The target is an HTH arsR-type domain-containing protein from Hyphomicrobiales; the sequence shown may be only one domain of it. ArsR-type domains belong to a family of small helical proteins known for binding DNA.

Target sequence: MAPIASEPGGVALASTRLIAGVGLAAEFLAVMGNEKRLVIMTYLVDHELSVGTIAKMVSLSQSALSQHLAKLRAVGLVQTRRERQTIYYSCSCAAVSDLLNVLRSIYGERPRGKADGNAASPTEHRVRLECEKNK

The binder is a 64-residue minibinder built from two helices joined by a loop.

Starting design: SSRRELYELLYYAAEELERRALERRRRRRRRGADDDDDDDDDDDISDIAFGAGLARELAAYLAS

Predicted complex (target, then binder):
């Protein structure tokens, strides 16, 4: 239950709120703990996009993208809007926007693999992703 | 103050994620056989570990 963030009154059950807050943060971080989902969210905080458009932008099949979007939707990080036969995704979650802004502040324009400031960091990220494909 | 609250939340969230990853690894080992039904658990372990690392980096950033 996430009444702390979504409830207007903010119930004063401090120990319950702390436990719920940590659990929600853990779930949020686990869902954002995927490089493809991080990239997807960089687009969705600024744009409302269809599945087909997102799939092209992140170079995923629509079925692989649908699995990622389902995980994001299950925890409420994305919203959908249907227009005729097209479904659009967007993100208005402040927590996501804040996370991405902090990451940009730390690493500039690149994802988290830029710790050394060398171009090798993004390449190291891709190498890890390619190794995971060998599963 | 709100920065401190965020730091504490991230710190405890990272510990919780590490606990969940360890629990899933122990559960998989206890089953003994390579059980392909648990492919989702392997993906979850990877995401959980990545998320814990992300939380720790963010907490370190806030503490600096």
């Amino acid at each position: 239950m996430a009444p702390i963030a979504s409830e207007p009154g903010g119930v004063a059950l401090a120990s319950t709120r702390l436990i719920a807050g940590v659990g929600l943060a853990a779930e949020f971080l686990a869902v954002m703990g995927n490089e493809k989902r991080l990239v997807i969210m960089t687009y969705l905080v600024d744009h409302e996009l269809s599945v087909g458009t997102i799939a092209k932008m992140v170079s995923l099949s629509q079925s692989a993208l649908s699995q990622h979007l389902a995980k994001l939707r299950a925890v409420g990080l994305v919203q959908t809007r249907r227009e005729r036969q097209t479904i659009y995704y967007s993100c208005s979650c402040a927590a996501v926007s804040d996370l991405l802004n902090v990451l940009r502040s730390i690493y500039g324009e690149r994802p988290r693999g830029k710790a050394d400031g060398n171009a090798a960091s993004p390449t190291e990220h891709r190498v890890r992703l390619e190794c995971e494909k060998n599963k | 103050s709100s920065r401190r609250e965020l730091y504490e939340l991230l710190y405890y969230a990272a510990e919780e994620l590490e606990r969940r990853a360890l629990e899933r690894r122990r559960r998989r080992r206890r089953r003994g056989a390579d059980d392909d039904d648990d492919d989702d658990d392997d993906d979850d372990i990877s995401d959980i570990a990545f998320g814990a690392g992300l939380a720790r980096e963010l907490a370190a950033y806030l503490a600096s």

All structures and outcomes in these notes come from computer models, and none of them has been measured in an experiment.

We begin with how the starting design sits. Binder helix 1 lies along the target's stretch from G21 to L29: L9 rests on target G21, V22 and A25, Y12 covers V22, A13 meets A25, E16 lies against A26, and L17 reaches A26 and L29. Binder helix 2 covers a second patch. There F50 touches target G33 and L38, L54 reaches L29 and L103, L58 meets L99 and V102, and Y61 sits on V102 and I106. At one end of this helix, D47 forms a salt bridge with target R37 and K71. The site is therefore mostly greasy, with small residues in helix 1's path and a positive corner near helix 2. Each design below changes the template, meaning the best design so far.

Now, when it comes to F50D + E57L, binding to the target is predicted to get better. Both changes are in helix 2. At position 50 the aromatic ring gives way to a small acid, which keeps the contact with target G33 but drops L38. At position 57, E57 only grazes target Y107, while L57 lies against both I106 and Y107. A likely reason is that a nonpolar side chain suits those two residues better than a charged one, though the pair is not separated here. The template now carries D50 and L57.

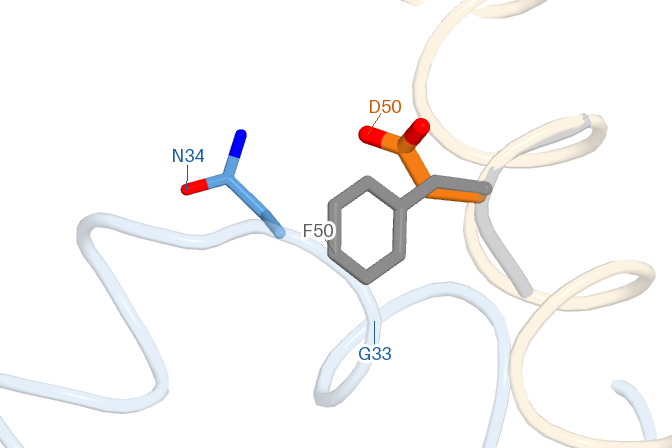
Close-up of F50D, with target residues G33 and N34; the old side chain is gray, the new one orange and the target's residues blue. Here and below, any dashes link polar atoms that lie close in one sampled model; only those that persist from model to model count as bonds in the text.

In the A55M + S64N variant, the interaction with the target is predicted to be greatly weakened. A55 sits in helix 2 and just brushes target L29; S64 is the last residue, in a loop, with no lasting contact. With both changed, the model cannot place the binder reliably, so there are no new contacts to read. Methionine is much larger than alanine, and crowding near L29 is a reasonable inference.

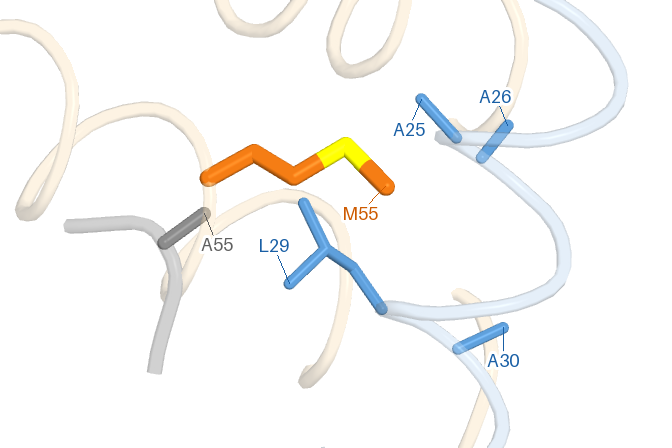
Close-up of A55M, with target residues A25, A26, L29 and A30.

Summary line: A13L + L57F and binding to the target. Predicted direction: sharply downward. In the template, A13 in helix 1 rests on target A25, and L57 in helix 2 covers I106 and Y107. Both replacements are bulkier than what they replace, and the modelled complex loses its well-defined arrangement. Excess size is the plausible common thread, but this design cannot say which position matters more. The template stays as it was.

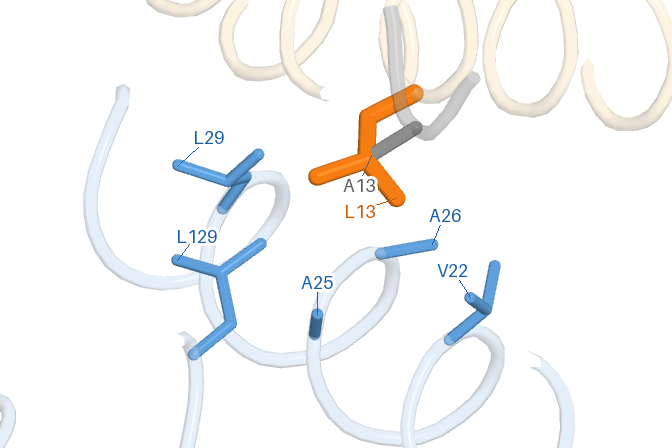
Close-up of A13L, with target residues V22, A25, A26, L29 and L129.

Here A55W + Y61V is examined. Binding to the target is predicted to be strongly diminished by it. Both positions are in helix 2. A55 lies at the edge of target L29, and Y61 covers V102 and I106. The first change puts the largest side chain where there was a very small one; the second swaps a broad aromatic ring for a short branched chain. No trustworthy pose comes out. Crowding at one position and lost coverage at the other could each contribute, and the design does not separate them.

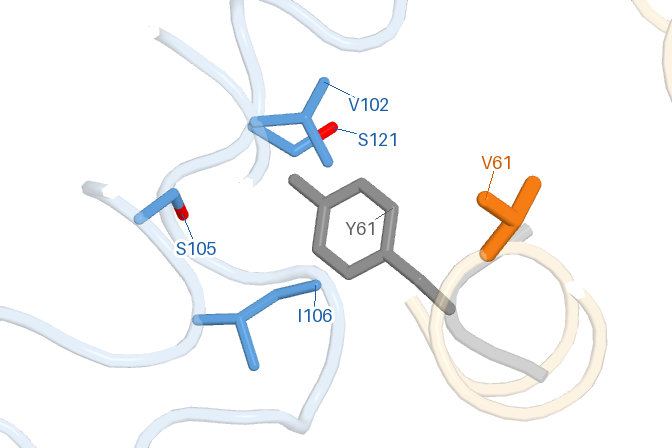
Close-up of Y61V, with target residues V102, S105, I106 and S121.

Relative to the template, A13Y + Y61N seems, in the model, to strongly disfavor complex formation with the target. Helix 1 gains a large ring where A13 met target A25, and helix 2 loses the ring that covered V102 and I106. Asparagine is small and polar, a poor match for two nonpolar neighbors. The predicted binding mode falls apart, so the explanation rests on the contacts that existed before the change.

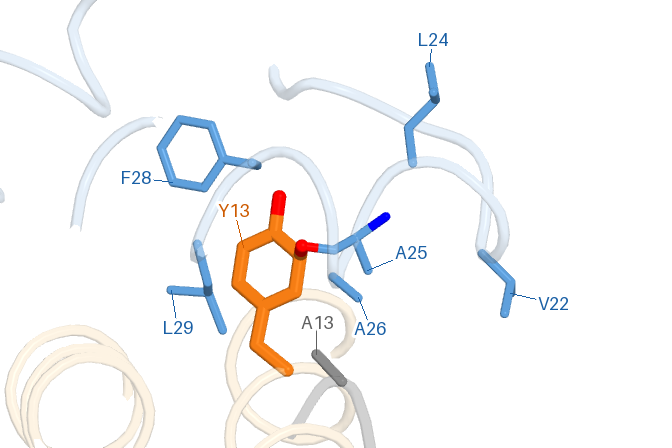
Close-up of A13Y, with target residues V22, L24, A25, A26, F28 and L29.

Now, when it comes to L9Q + Y61R, binding to the target is predicted to get much worse. L9, in helix 1, touches target L18, G21, V22 and A25 in the template; Y61, in helix 2, again covers V102 and I106. One change brings in a polar side chain and the other a positive charge, both facing nonpolar surface. That mismatch probably explains the loss of a dependable pose, with the share of each change unknown.

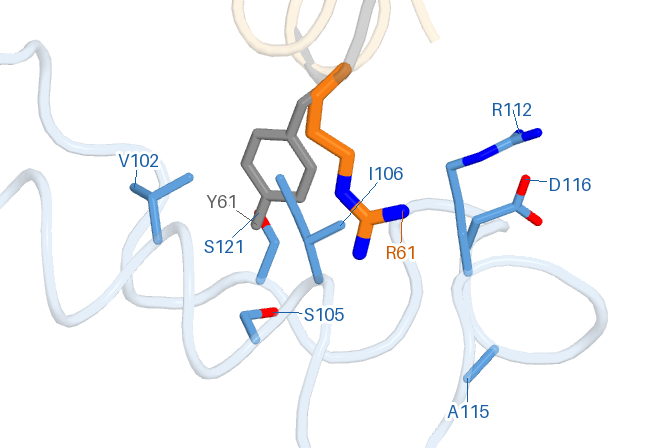
Close-up of Y61R, with target residues V102, S105, I106, R112, A115, D116 and S121.

In the L6H + Y12W variant, the interaction with the target is predicted to be weakened, though less drastically than in the previous design. Both changes are in helix 1. Position 6 has no lasting target contact before or after. Y12 touches target L18 and V22, whereas W12 keeps only V22. The larger ring seems to fit this spot less well, and the lost L18 contact agrees with that, but L6H is not ruled out as a contributor.

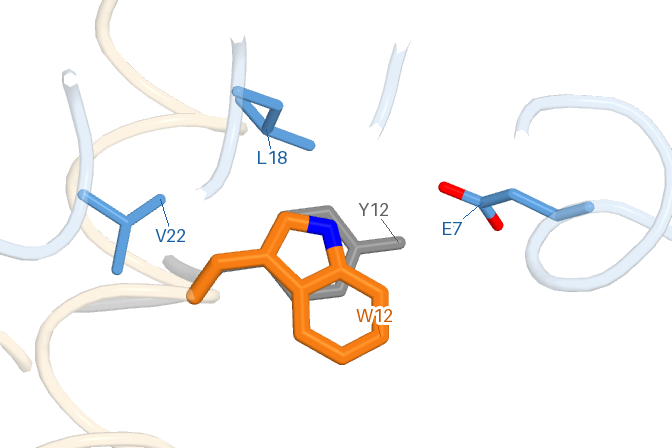
Close-up of Y12W, with target residues E7, L18 and V22.

Summary line: E16A + G51F and binding to the target. Predicted direction: sharply downward. E16 in helix 1 lies against target V22, and G51 in helix 2 passes close to L29, A30 and G33 without a firm contact. Glycine has no side chain, so phenylalanine adds a whole ring where the helix runs near the target. A clash is the likely inference, since the model no longer finds a stable placement. The effect of trimming E16 to alanine stays hidden behind it.

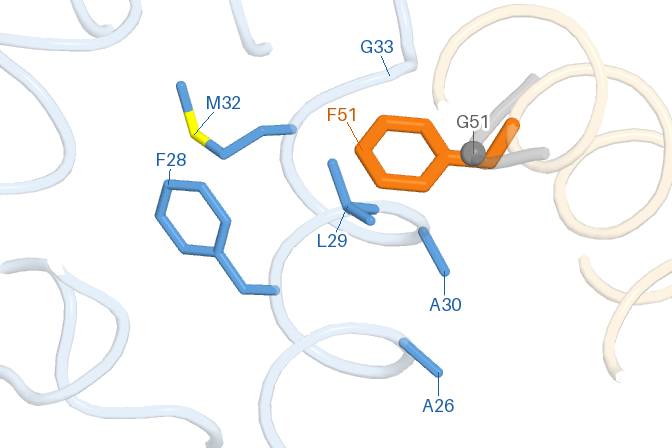
Close-up of G51F, with target residues A26, F28, L29, A30, M32 and G33.

Here A13I + R20L is examined. Binding to the target is predicted to be strongly diminished by it. Both positions are in helix 1: A13 rests on target A25, and R20 skims G23 and A26. Isoleucine is nonpolar, like alanine, but considerably larger, so greasy character alone does not appear to satisfy position 13. Space is the probable limit. R20L also removes a positive charge, and its part in the failed placement cannot be isolated.

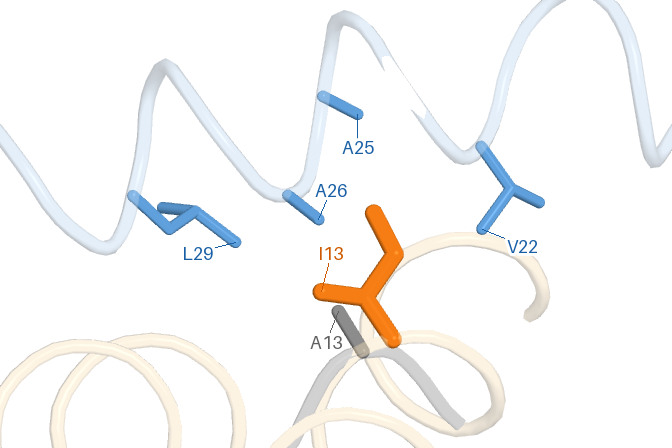
Close-up of A13I, with target residues V22, A25, A26 and L29.

Relative to the template, D36E + D37E seems to leave complex formation with the target about unaffected, as far as the model can tell. Both residues are in the loop between the helices, and neither touches the target before or after. Glutamate keeps the negative charge and is only slightly longer, which fits a neutral result. Elsewhere, binder Y12 loses target L18 and E16 loses V22, without a visible cost. With nothing gained, the changes are not carried forward.

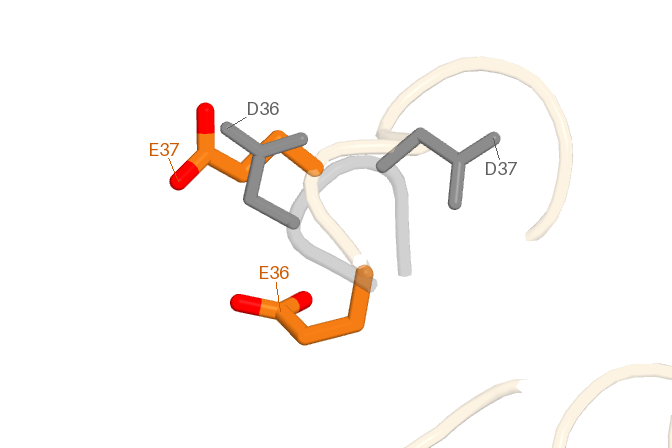
Close-up of D36E and D37E, with no target residue close enough to be drawn.

Now, when it comes to D47V + D50L, binding to the target is predicted to get much worse. Both changes are in helix 2. D47 holds the salt bridge with target R37 and K71, and D50 lies against G33. Valine and leucine carry no charge, so neither can pair with the two positive residues. Losing that pairing is the most direct explanation for the vanished pose, though D50L may add to the damage.

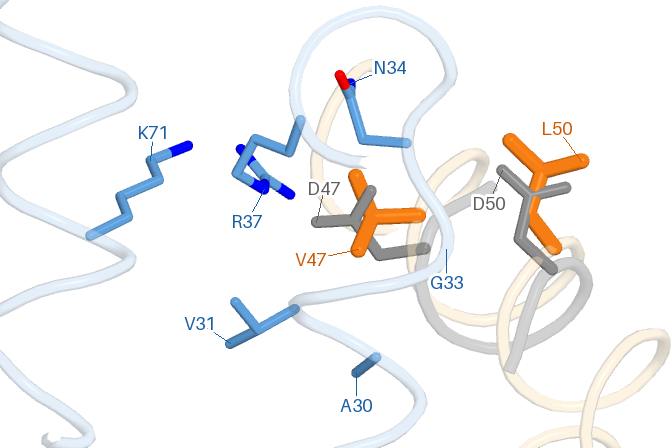
Close-up of D47V and D50L, with target residues A30, V31, G33, N34, R37 and K71.

In the S1P + I48L variant, the interaction with the target is predicted to be strengthened. S1 is the first residue, in a loop, and touches nothing on the target either as serine or as proline. I48, in helix 2, just reaches target A30, and L48 does the same. Isoleucine and leucine are equal in size and differ only in branching. The contacts do not explain the gain, and it cannot be assigned to either change. The template now carries P1 and L48 along with D50 and L57.

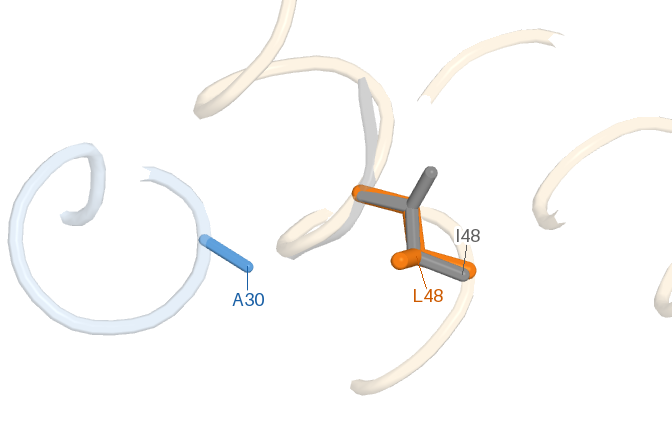
Close-up of I48L, with target residue A30.

Summary line: L9F + D43S and binding to the target. Predicted direction: downward. F9, in helix 1, holds the same target residues as L9 did: G21, V22 and A25. In helix 2, D43 only grazes target K71, while S43 makes a hydrogen bond to it. Even so, binder L57 loses I106 and L58 loses V102. The new hydrogen bond does not make up for the rest, and a bulky ring at position 9 may be shifting the fit elsewhere.

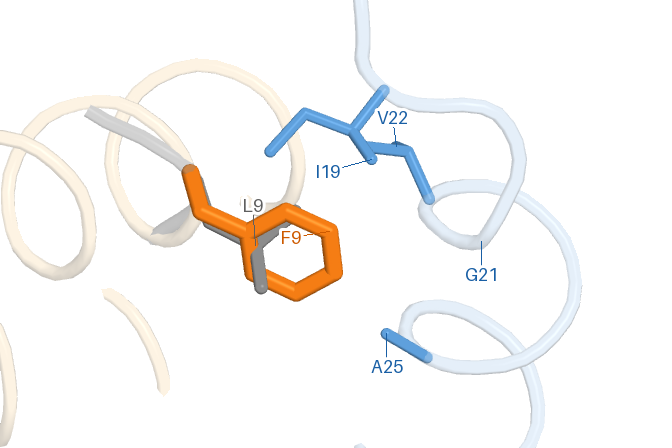
Close-up of L9F, with target residues I19, G21, V22 and A25.

Here L9F + L10F is examined. Binding to the target is predicted to be diminished by it. These neighbors in helix 1 both become aromatic. F9 again keeps target G21, V22 and A25, but F10 has only a marginal touch on L29, where L10 had a proper contact. Binder L17 picks up A30, while L58 loses V102. More ring surface does not bring more useful contact here, perhaps because the rings are too bulky for the space.

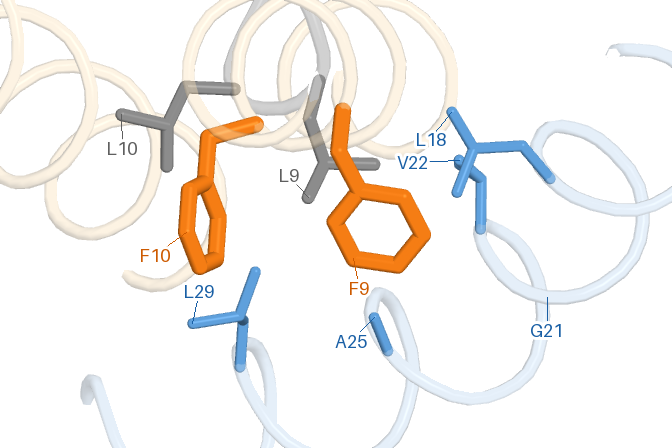
Close-up of L9F and L10F, with target residues L18, G21, V22, A25 and L29.

Relative to the template, L9F + S46A seems, in the model, to disfavor complex formation with the target. S46, in helix 2, has no lasting target contact, and neither does A46. F9 even adds target L18 to its usual G21, V22 and A25. Yet binder Y12 loses V22, and L58 once more loses V102. The local contacts at position 9 look healthy, so any cost of the larger ring would have to show up elsewhere in the interface.

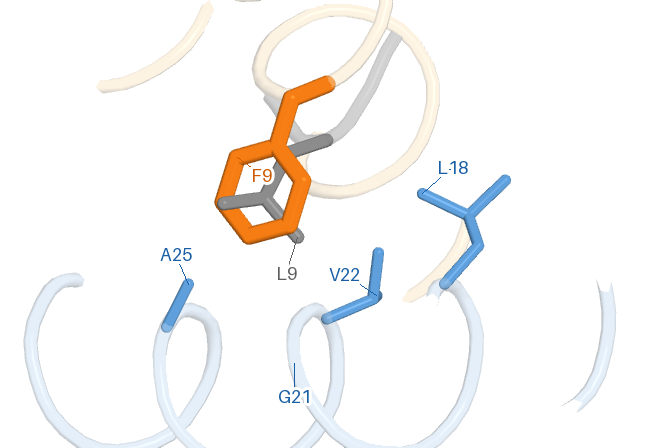
Close-up of L9F, with target residues L18, G21, V22 and A25.

Now, when it comes to A13V + L54D, binding to the target is predicted to get much worse. Valine is only modestly larger than the alanine that rests on target A25 in helix 1. In helix 2, L54 touches L29, M32, G33 and L99, and aspartate puts a negative charge among these mostly nonpolar residues. That mismatch is a strong candidate for the lost pose, but the valine may contribute too.

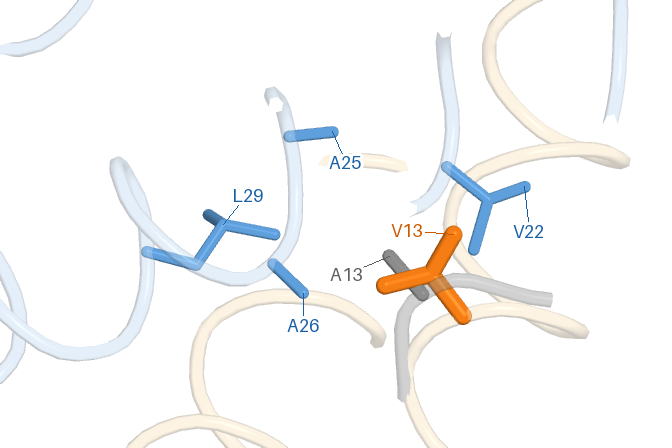
Close-up of A13V, with target residues V22, A25, A26 and L29.

In the D47N + G51A variant, the interaction with the target is predicted to be greatly weakened. This time the contacts can still be read. In helix 2, D47 gives up its salt bridge with target R37 and K71, and N47 makes a hydrogen bond to N34 instead. A51 gains contact with L29 and A30, where G51 only came near. Binder D50 loses G33, and L54 loses M32. Asparagine is close to aspartate in size but neutral, so the missing charge is the likely main cost, with G51A as a possible partner.

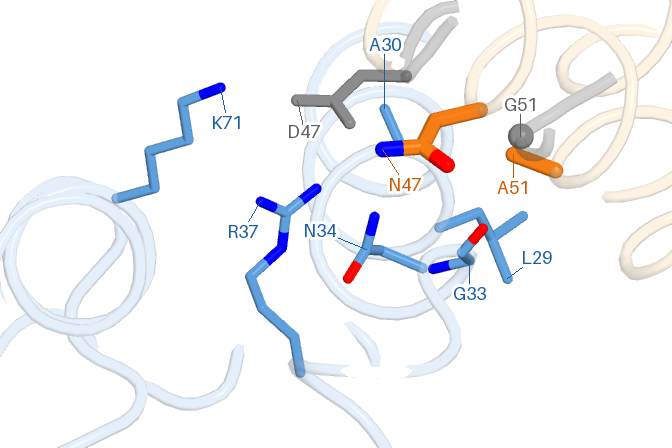
Close-up of D47N and G51A, with target residues L29, A30, G33, N34, R37 and K71.

Summary line: A55V + Y61F and binding to the target. Predicted direction: sharply downward. Both changes are in helix 2. V55 is bulkier than the alanine that brushes target L29. F61 keeps the aromatic ring that covers V102 and I106 and lacks only tyrosine's hydroxyl. The model again gives no dependable pose. Either the extra bulk at 55 or the missing hydroxyl at 61 could be responsible, and the pair leaves that open.

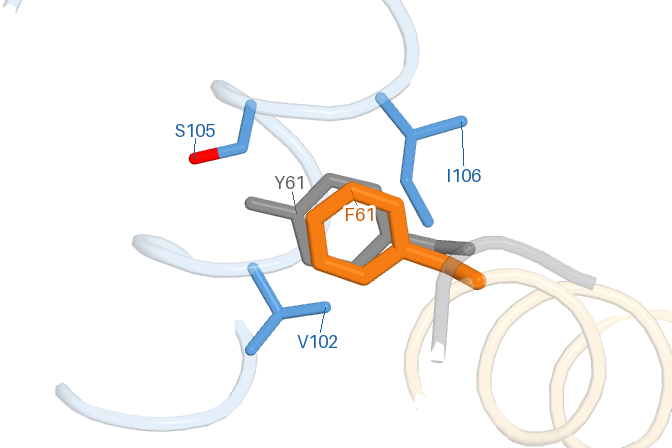
Close-up of Y61F, with target residues V102, S105 and I106.

The best design overall is therefore the template carrying F50D, E57L, S1P and I48L. It is predicted to be far better than the starting design, and its modelled interface is a confident one.

Final design: PSRRELYELLYYAAEELERRALERRRRRRRRGADDDDDDDDDDDISDLADGAGLARLLAAYLAS

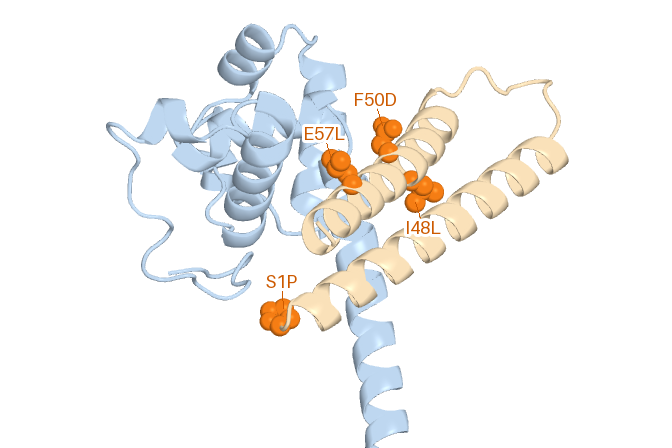
The whole final complex, with the target pale blue, the binder pale orange, and the side chains that differ from the start shown as orange spheres.

What, then, does this target want from a binder, as far as the predictions go? Along helix 1, they favor leucine at position 9, facing target G21, V22 and A25. Phenylalanine there comes out worse with three different partners, even though its own contacts hold, and glutamine appears in a design that fares far worse. Leucines at 10 and 17 cover target L29, and tyrosine at 12 covers L18 and V22. Position 13 favors alanine against A25: valine, isoleucine, leucine and tyrosine all sit in designs that fall sharply, always alongside another change, and all are larger.

Along helix 2, the predictions favor an acid at position 47, paired with target R37 and K71. Both neutral replacements accompany large losses, and D44 in the final design also forms a salt bridge with K71. Aspartate at 50 beside G33 belongs to an improved design, while leucine there belongs to a failed one. Leucines at 54, 57 and 58 cover the nonpolar surface that runs from L29 and M32 to L99, V102, I106 and Y107. Tyrosine at 61 completes it on V102 and I106; none of its four replacements, phenylalanine included, appears in a design that holds up.

The things to avoid follow from this. Do not add bulk at 13, 51 or 55, where the binder runs close to the target; do not place polar or charged groups against the greasy patch; and do not remove the negative charge facing R37 and K71. Most of these lessons come from paired changes, so they are best held as well-supported expectations, to be tested one change at a time.